# Minibinder variants against a Bacteroidota DUF2141 domain-containing protein

The target is a DUF2141 domain-containing protein from Bacteroidota.

Target sequence: MRNRLFSTLVTAGLLLTSFIASAKGSITVEITNLRNAKGHVLITLYDKADGFPEKGAKTAAGKTKVSIQNGKATATFDNMPAGNYAIATMHDENDNVKMDFNILHMPKEGYGFSNDAKGTMGPPSFKDASFAHNGEDKKVTLKMTYFMD

Starting binder: SRALALAFLMSLLNADGKIEISPEELQAFKDYVGETAGRDDVTDEEKGEIRDTVRQVIKRSDLPEADQQELLALAQ

The two are predicted to dock like this:
């Protein structure tokens, strides 16, 4: 009986020392289904719902622009804390750093969101596009969507 | 409105390029097409954009033929 009490204390101490949490890790984004290699892919990483997906400049946790190779684009956001994140992308084919629209306000260029999310009555919510990042290096894949051929 | 146009695009087109459209969304799109095409400042090029957009919706969806014909008529 006495030896079991000491074993319990040692076991509890070992469990406490086994919890070394990594606070930060990379998020690598792979975008597929790019229809051509013109221009760049603009990628915005969000760590909260504010401004997602349209107001990326004011609320972004990270922003980057990447070239296209073999119908794919890849970006890495380093040293990201654990949390929930969402990604909004566009294929800026003419490098004007904005989404081009037709007279019906339909995008002329590609767009894509993490989880391949789509909205019910508008753009996807942060919740629908969000994924968990536990502080370990993570890879996320999403597809570019084009409405107009 | 701009918000309605964004809602249409984001909610209709799924990852495989197909459109699933509710009766309410379809009616909102018809109203928007008709309102836009009815503007007196619409150029020939912009009329072409309206028609091309309608054709993409028809191509990517399983709309009843009557709805297809109504959309095409609105976009003329």
């Amino acid at each position: 009986m006495r030896n079991r009490l000491f074993s319990t204390l040692v076991t509890a101490g070992l469990l406490l020392t086994s919890f070394i949490a990594s606070a930060k890790g990379s998020i690598t984004v792979e975008i597929t289904n790019l229809r051509n290699a013109k221009g760049h892919v603009l990628i915005t990483l969000y760590d909260k719902a504010d401004g997602f997906p349209e107001k990326g400049a004011k609320t972004a946790a990270g922003k980057t622009k990447v070239s296209i190779q073999n119908g794919k684009a890849t970006a890495t956001f380093d040293n990201m804390p654990a949390g929930n994140y969402a990604i909004a992308t566009m294929h800026d084919e003419n490098d004007n750093v904005k989404m081009d629209f037709n007279i019906l306000h339909m995008p002329k260029e590609g767009y894509g969101f993490s989880n391949d999310a789509k909205g019910t009555m508008g753009p996807p919510s942060f919740k629908d596009a969000s994924f968990a990042h536990n502080g370990e290096d993570k890879k996320v894949t999403l597809k570019m969507t084009y409405f107009m051929d | 409105s701009r918000a309605l146009a964004l809602a249409f695009l984001m909610s209709l087109l799924n990852a495989d390029g197909k459109i699933e459209i509710s009766p309410e969304e379809l009616q909102a799109f018809k109203d928007y097409v008709g309102e836009t095409a009815g503007r007196d400042d619409v150029t020939d090029e912009e009329k072409g954009e309206i028609r091309d957009t309608v054709r993409q919706v028809i191509k990517r969806s399983d709309l009843p033929e009557a709805d297809q014909q109504e959309l095409l008529a609105l976009a003329q």

All structures and binding outcomes here are computed predictions, not measurements.

## The target's loops around L104 and T120

The S11A/V33F variant is predicted to associate less readily than the starting design, our first baseline. Binder S11 lies against target G119 and T120 and hydrogen-bonds to the T120 backbone; alanine keeps only the T120 packing. In helix 2, F33 reaches target L104 and M106, while binder L6 loses target F101. The missing hydrogen bond may matter, but either mutation could be responsible.

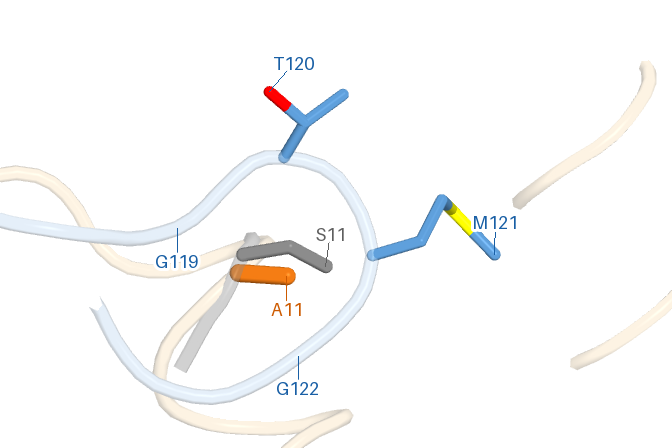
S11A beside target G119 to G122, with the old side chain gray, the new one orange and target residues blue. Each close-up shows one of several predicted models, with close polar atoms joined by dashes; a bond that most other predictions lack is treated as absent in the text.

The sequence containing E46W/I50Y is predicted to bind far more loosely. In the baseline's helix 3, E46 rests on target I103, and I50 on both I103 and L104. The variant has no reliable pose, so its contacts cannot be read. Plausibly, this snug patch has no room for the pair of aromatic rings.

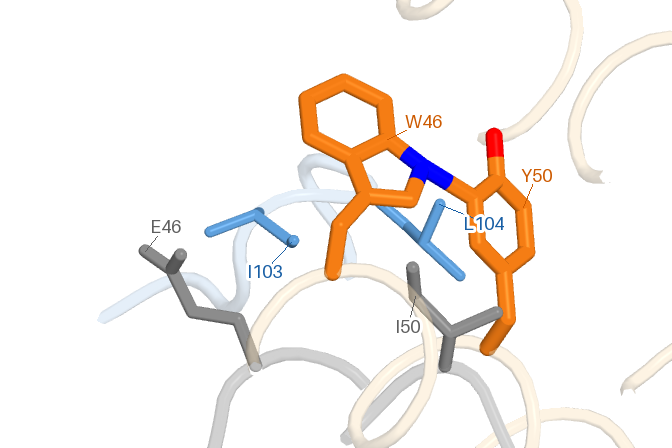
I50Y and E46W with target I103 and L104.

The modelled interaction benefits from A7K/M10W, which becomes the baseline. In helix 1, M10 touched target Y111 and F113, whereas W10 spreads over M106, P107, Y111, M121 and G122. Position 7 trades target G122 for M121. The pose shifts: binder L13 gains target M106, P107 and Y111, while binder R2, L6 and S11 lose contacts. A broad indole suits such a surface of methionine, proline and tyrosine, though K7 may share the credit.

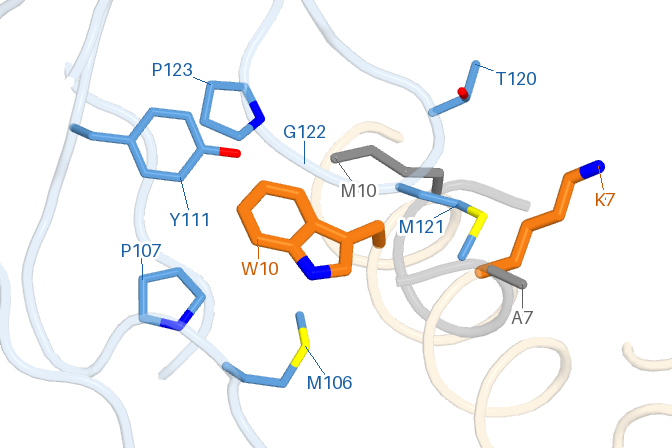
M10W and A7K near target M106, P107, Y111 and T120 to P123, with the old binder laid onto the new pose.

Against the target, S11N/Y32F makes for an essentially unchanged binder in the prediction, and the baseline stays. Binder position 11 now has no persistent contact as either residue. F32 still packs against target L104 but lacks the hydroxyl that bonded to its backbone, suggesting that this bond is dispensable while the ring remains.

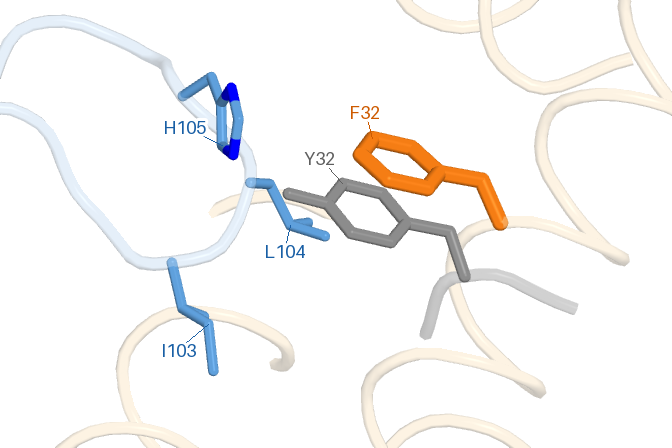
Y32F beside target I103, L104 and H105.

## The edge of the interface

Predicted binding strength for A15G seems about level with the baseline, and it is not kept. This binder loop position makes no lasting target contact before or after. Elsewhere, binder Q56 and R60 pick up contacts around target F147, to no evident benefit.

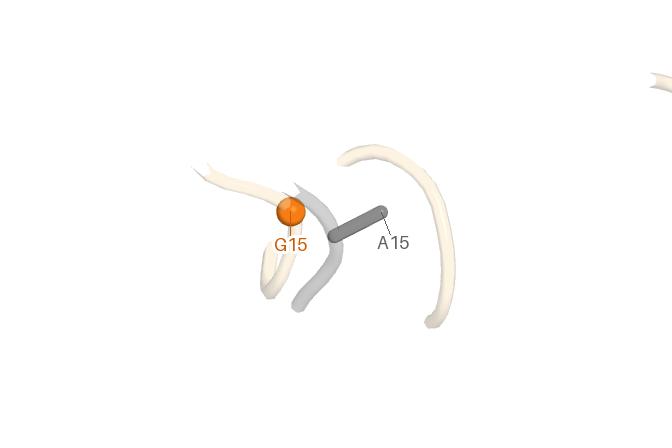
A15G, with no target residue close enough to be drawn.

## Helix 1 and the surface around target M106

Computed binding after W10Q/R39I remains comparable, so the baseline holds. Glutamine gives up the tryptophan's broad packing but hydrogen-bonds to the backbone of target G122, which may compensate. In a binder loop, R39 only grazed target I103, and I39 makes no regular contact.

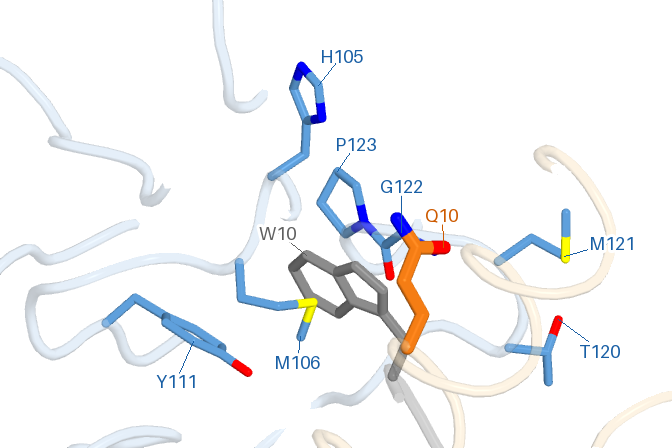
W10Q among target M106, Y111 and T120 to P123.

The L9F/L13Y variant is expected to associate less readily than the baseline. Binder F9 adds target L104 to the leucine's M106 contact. Y13 keeps most of the packing of L13 and bonds to the target Y111 backbone, but both it and binder W10 lose target M106. The larger rings may crowd helix 1 out of its preferred seat.

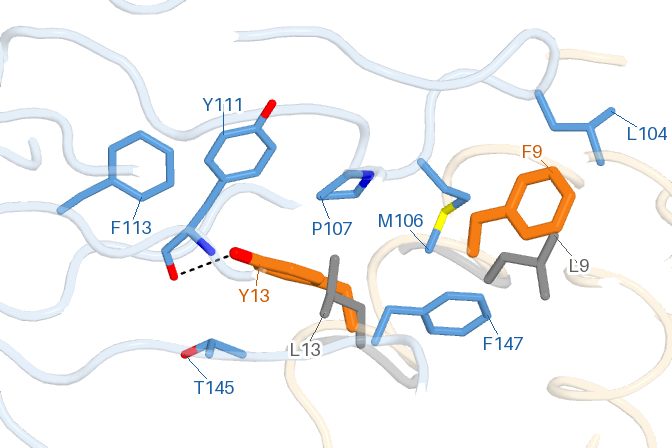
L13Y and L9F with target L104, M106, P107, Y111 and F147.

The sequence containing W10Q/G34A is predicted to bind about as tightly as the baseline and is not adopted. Binder position 34, in helix 2, stays clear of the target. In place of the indole's packing, Q10 again bonds to the target G122 backbone, and here also touches T120. This strengthens the idea that a well-placed polar group can stand in for the ring.

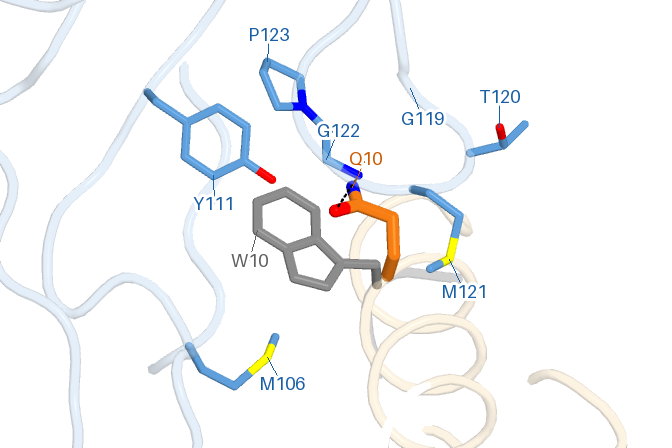
W10Q with target M106, Y111 and G119 to P123.

The computed interaction suffers with L9K/Q56Y. Binder K9 retains target M106 and adds a bond to the H105 backbone. In helix 3, Y56 keeps target M148 and exchanges the glutamine's bond to D149 for packing and a backbone bond at F147. Meanwhile binder W10 slips off target M106, P107 and Y111, which may outweigh those gains.

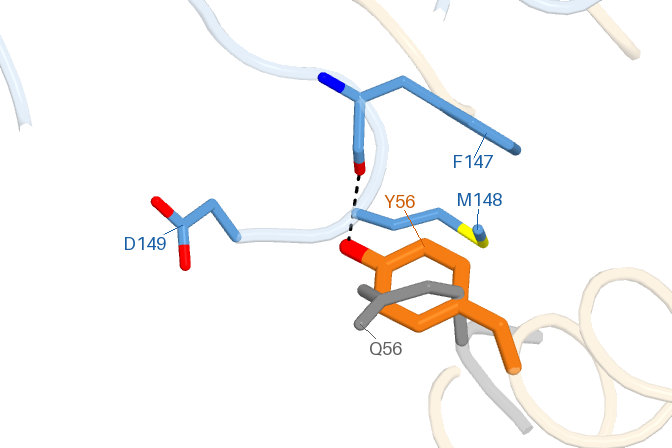
Q56Y beside target F147, M148 and D149.

Against the target, L13A makes for a better predicted binder and becomes the baseline. Binder L13 touched target M106, P107, Y111, T145 and F147; alanine touches only F147. This mutation comes alone, so the improvement belongs to it, although the lost contacts do not explain why. Perhaps the smaller side chain lets helix 1 settle more comfortably.

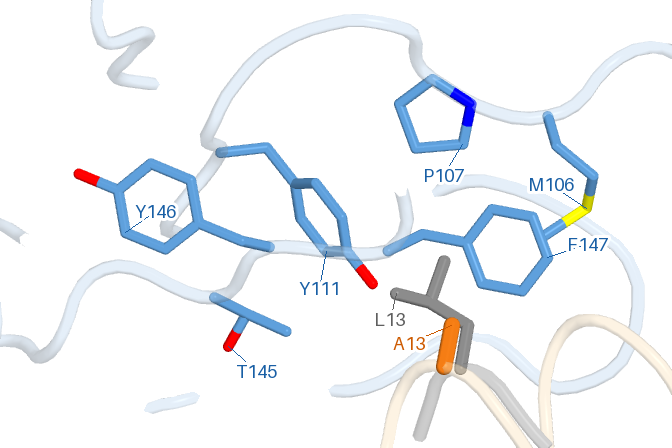
L13A facing target M106, P107, Y111 and T145 to F147.

Predicted binding strength for W10S/Y32M seems lower than for the new baseline. Binder W10 now covers target M106, P107, Y111 and T120 through P123, and serine offers only a bond to the T120 backbone in return. M32 still rests on target L104 but loses the tyrosine's bonds to that backbone and to H105. Either loss could contribute.

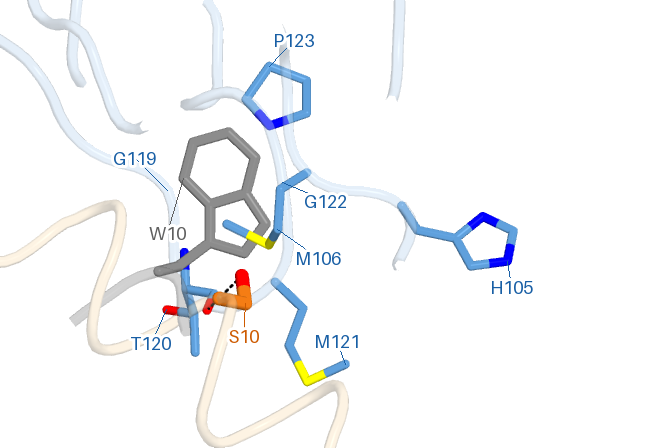
W10S near target H105, M106 and G119 to P123.

Modelled binding deteriorates sharply after A3I/L9I. Binder position 3 merely brushes target M121 either way. I9 keeps target M106 but loses the leucine's contact with F147; binder R2 also loses its bond to target H105, and binder W10 leaves target T120. These changes look modest for so large a drop. Beta-branched residues may sit poorly at these helical positions.

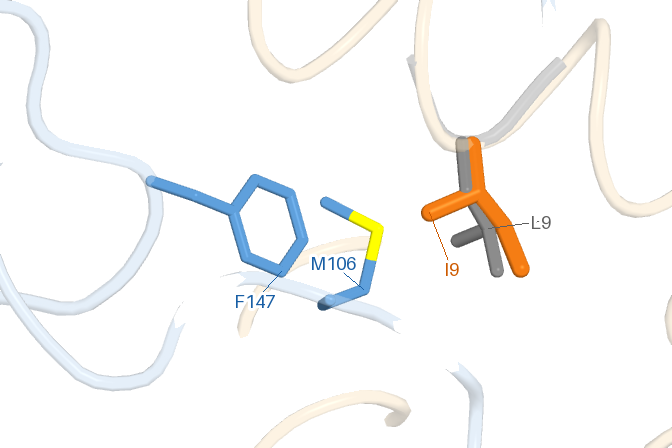
L9I with target M106 and F147.

The variant with W10S alone is predicted to associate less readily than the baseline. Serine only skims target M106 and T120 to G122, where the indole packed broadly, and binder K7 gaining target T120 does not make up for it. Serine is probably too short either to cover this surface or to form the G122 bond that glutamine made.

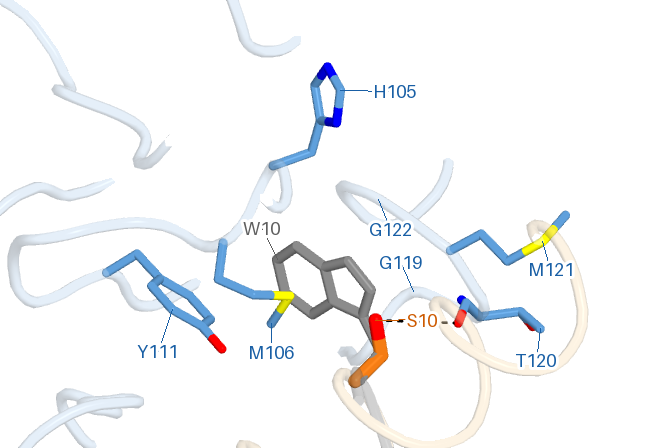
W10S with target M106, Y111 and G119 to G122.

## Helices 1 and 3 around target F147

The sequence containing A13W/E49Y is expected to bind far more loosely. Binder W13 reaches beyond target F147 to the residues leucine once touched, while binder W10 loses target Y111. Y49 makes new contacts with target N102, P107 and M148, but forfeits the glutamate's salt bridge to K108 and its bond to the I103 backbone. Binder T53 also loses its bond to target N102. Crowding at 13 and the broken charge pair are both plausible causes.

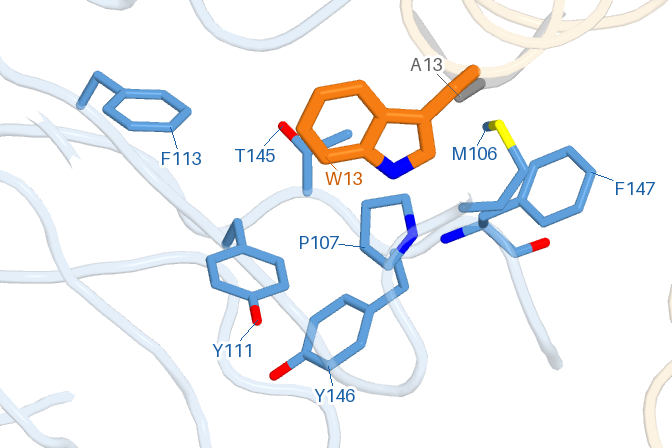
A13W facing target M106, P107, Y111 and T145 to F147.

The predicted interaction suffers badly with W10L/T53H. Binder L10 holds target T120 to G122 but abandons M106, P107, Y111 and P123, and it cannot hydrogen-bond as glutamine does. H53 preserves the threonine's bond to target N102 and its packing on L104 and F147, adding M148. Only position 10 visibly loses contacts, but histidine's bulk could also be costly.

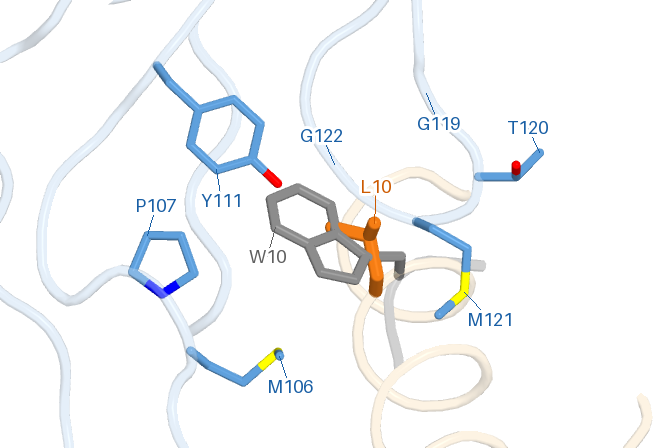
W10L among target M106, P107, Y111 and G119 to G122.

Against the target, R2N/L9Y makes for a worse binder in the prediction. Binder N2 loses the arginine's bond to target H105. Y9 adds target P107 to the leucine's M106 and F147, but binder W10 comes off M106 and binder T53 off F147. As with F9, a ring here may gain contacts at its neighbours' expense.

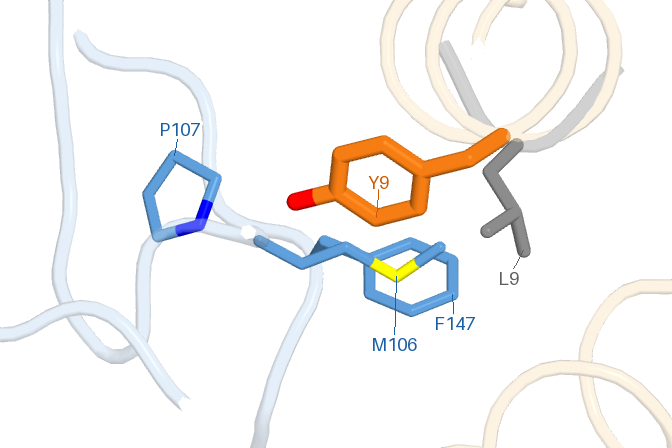
L9Y beside target M106, P107 and F147.

## The flanks at target M121 and M148

Predicted binding strength for L6I/D52E seems higher, and this variant becomes the baseline. Binder L6 only brushed target L104 to M106, T120 and M121, whereas I6 packs against M121. The longer E52 turns a glancing contact with target M148 into real packing, despite lying near the like charge of D149. Binder Q56 and R60 also engage target F147. Firmer contact with the methionines may explain the gain, though neither mutation is tested alone.

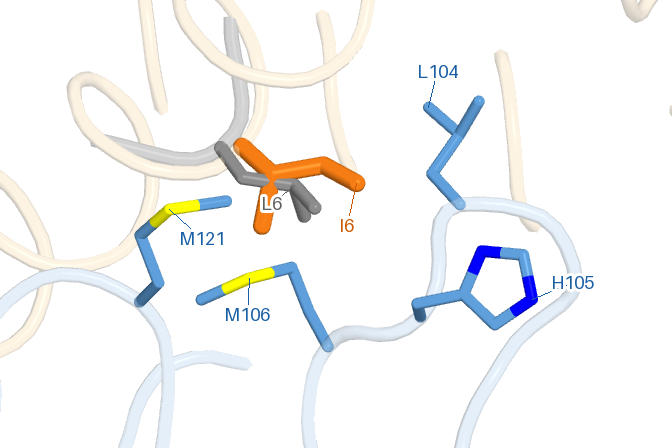
L6I with target L104, H105, M106 and M121.

Computed binding deteriorates after A3L/W10S. Binder L3 packs against target M121, which alanine hardly reached, but S10 retains only M121 from the tryptophan's footprint. Binder I6 loses that methionine, and binder R2 its bond to target H105. The result agrees with the cost of W10S alone.

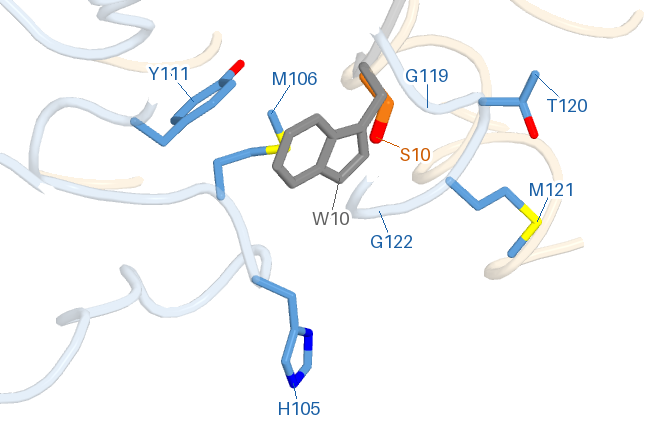
W10S near target M106, Y111 and G119 to G122.

The E45S/R60K variant is predicted to associate about as readily as the baseline, which stays. In helix 3, E45 scarcely reached target K108, and S45 has no stable contact. K60 loses the arginine's packing on target F147 and its bonds to the Y146 and F147 backbone. Those bonds come and go among the variants and appear to contribute little.

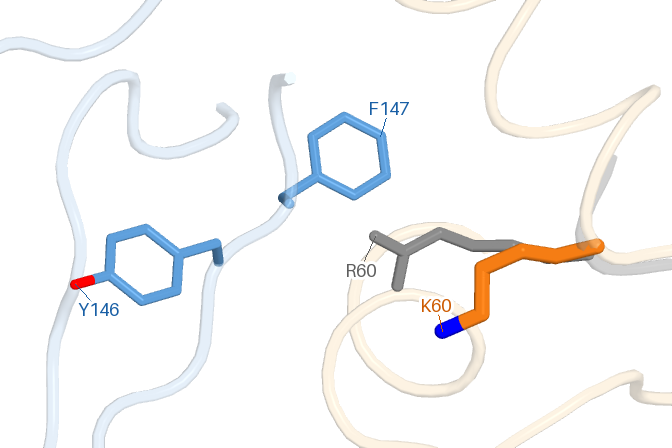
R60K beside target Y146 and F147.

## The interface as a whole

The best design carries L6I/A7K/M10W/L13A/D52E. It is predicted to bind far better than the start, with a confidently modelled interface.

Final binder: SRALAIKFLWSLANADGKIEISPEELQAFKDYVGETAGRDDVTDEEKGEIRETVRQVIKRSDLPEADQQELLALAQ

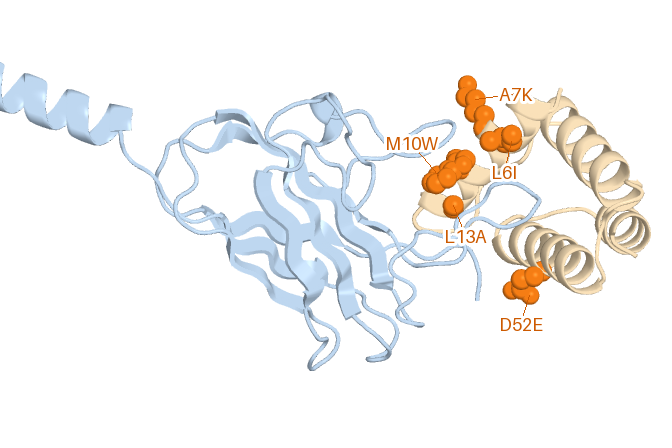
The final complex, with the target pale blue, the binder pale orange and side chains that differ from the start as orange spheres.

The predictions favor a broad aromatic at binder position 10, covering target M106, P107, Y111, M121 and G122. Glutamine appears workable, though only tried in paired mutations while L13 was present; serine is unfavorable, and leucine is suspect. Around W10, the preference is for a small alanine at 13 facing target F147, leucine at 9 on target M106, and I6 and K7 against target M121.

On the other side, the favored design holds target I103 and L104 with binder Y32, T36, E46 and I50, and phenylalanine seems acceptable at 32. Binder E49 pairs with target K108, the compact T53 bonds to target N102, and E52 reaches target M148. Several of these residues were changed only in pairs, or never, so their individual worth is uncertain. Binder positions 15, 34, 39, 45 and 60 look tolerant of the changes tried.

What the predictions mostly discourage is added bulk in the close-packed parts of the interface. Every variant with a new ring at binder position 9, 13, 46, 49, 50, 53 or 56 fares worse, although each also carries a second mutation. This target appears to want one large ring at position 10, with neighbours compact enough to let it sit.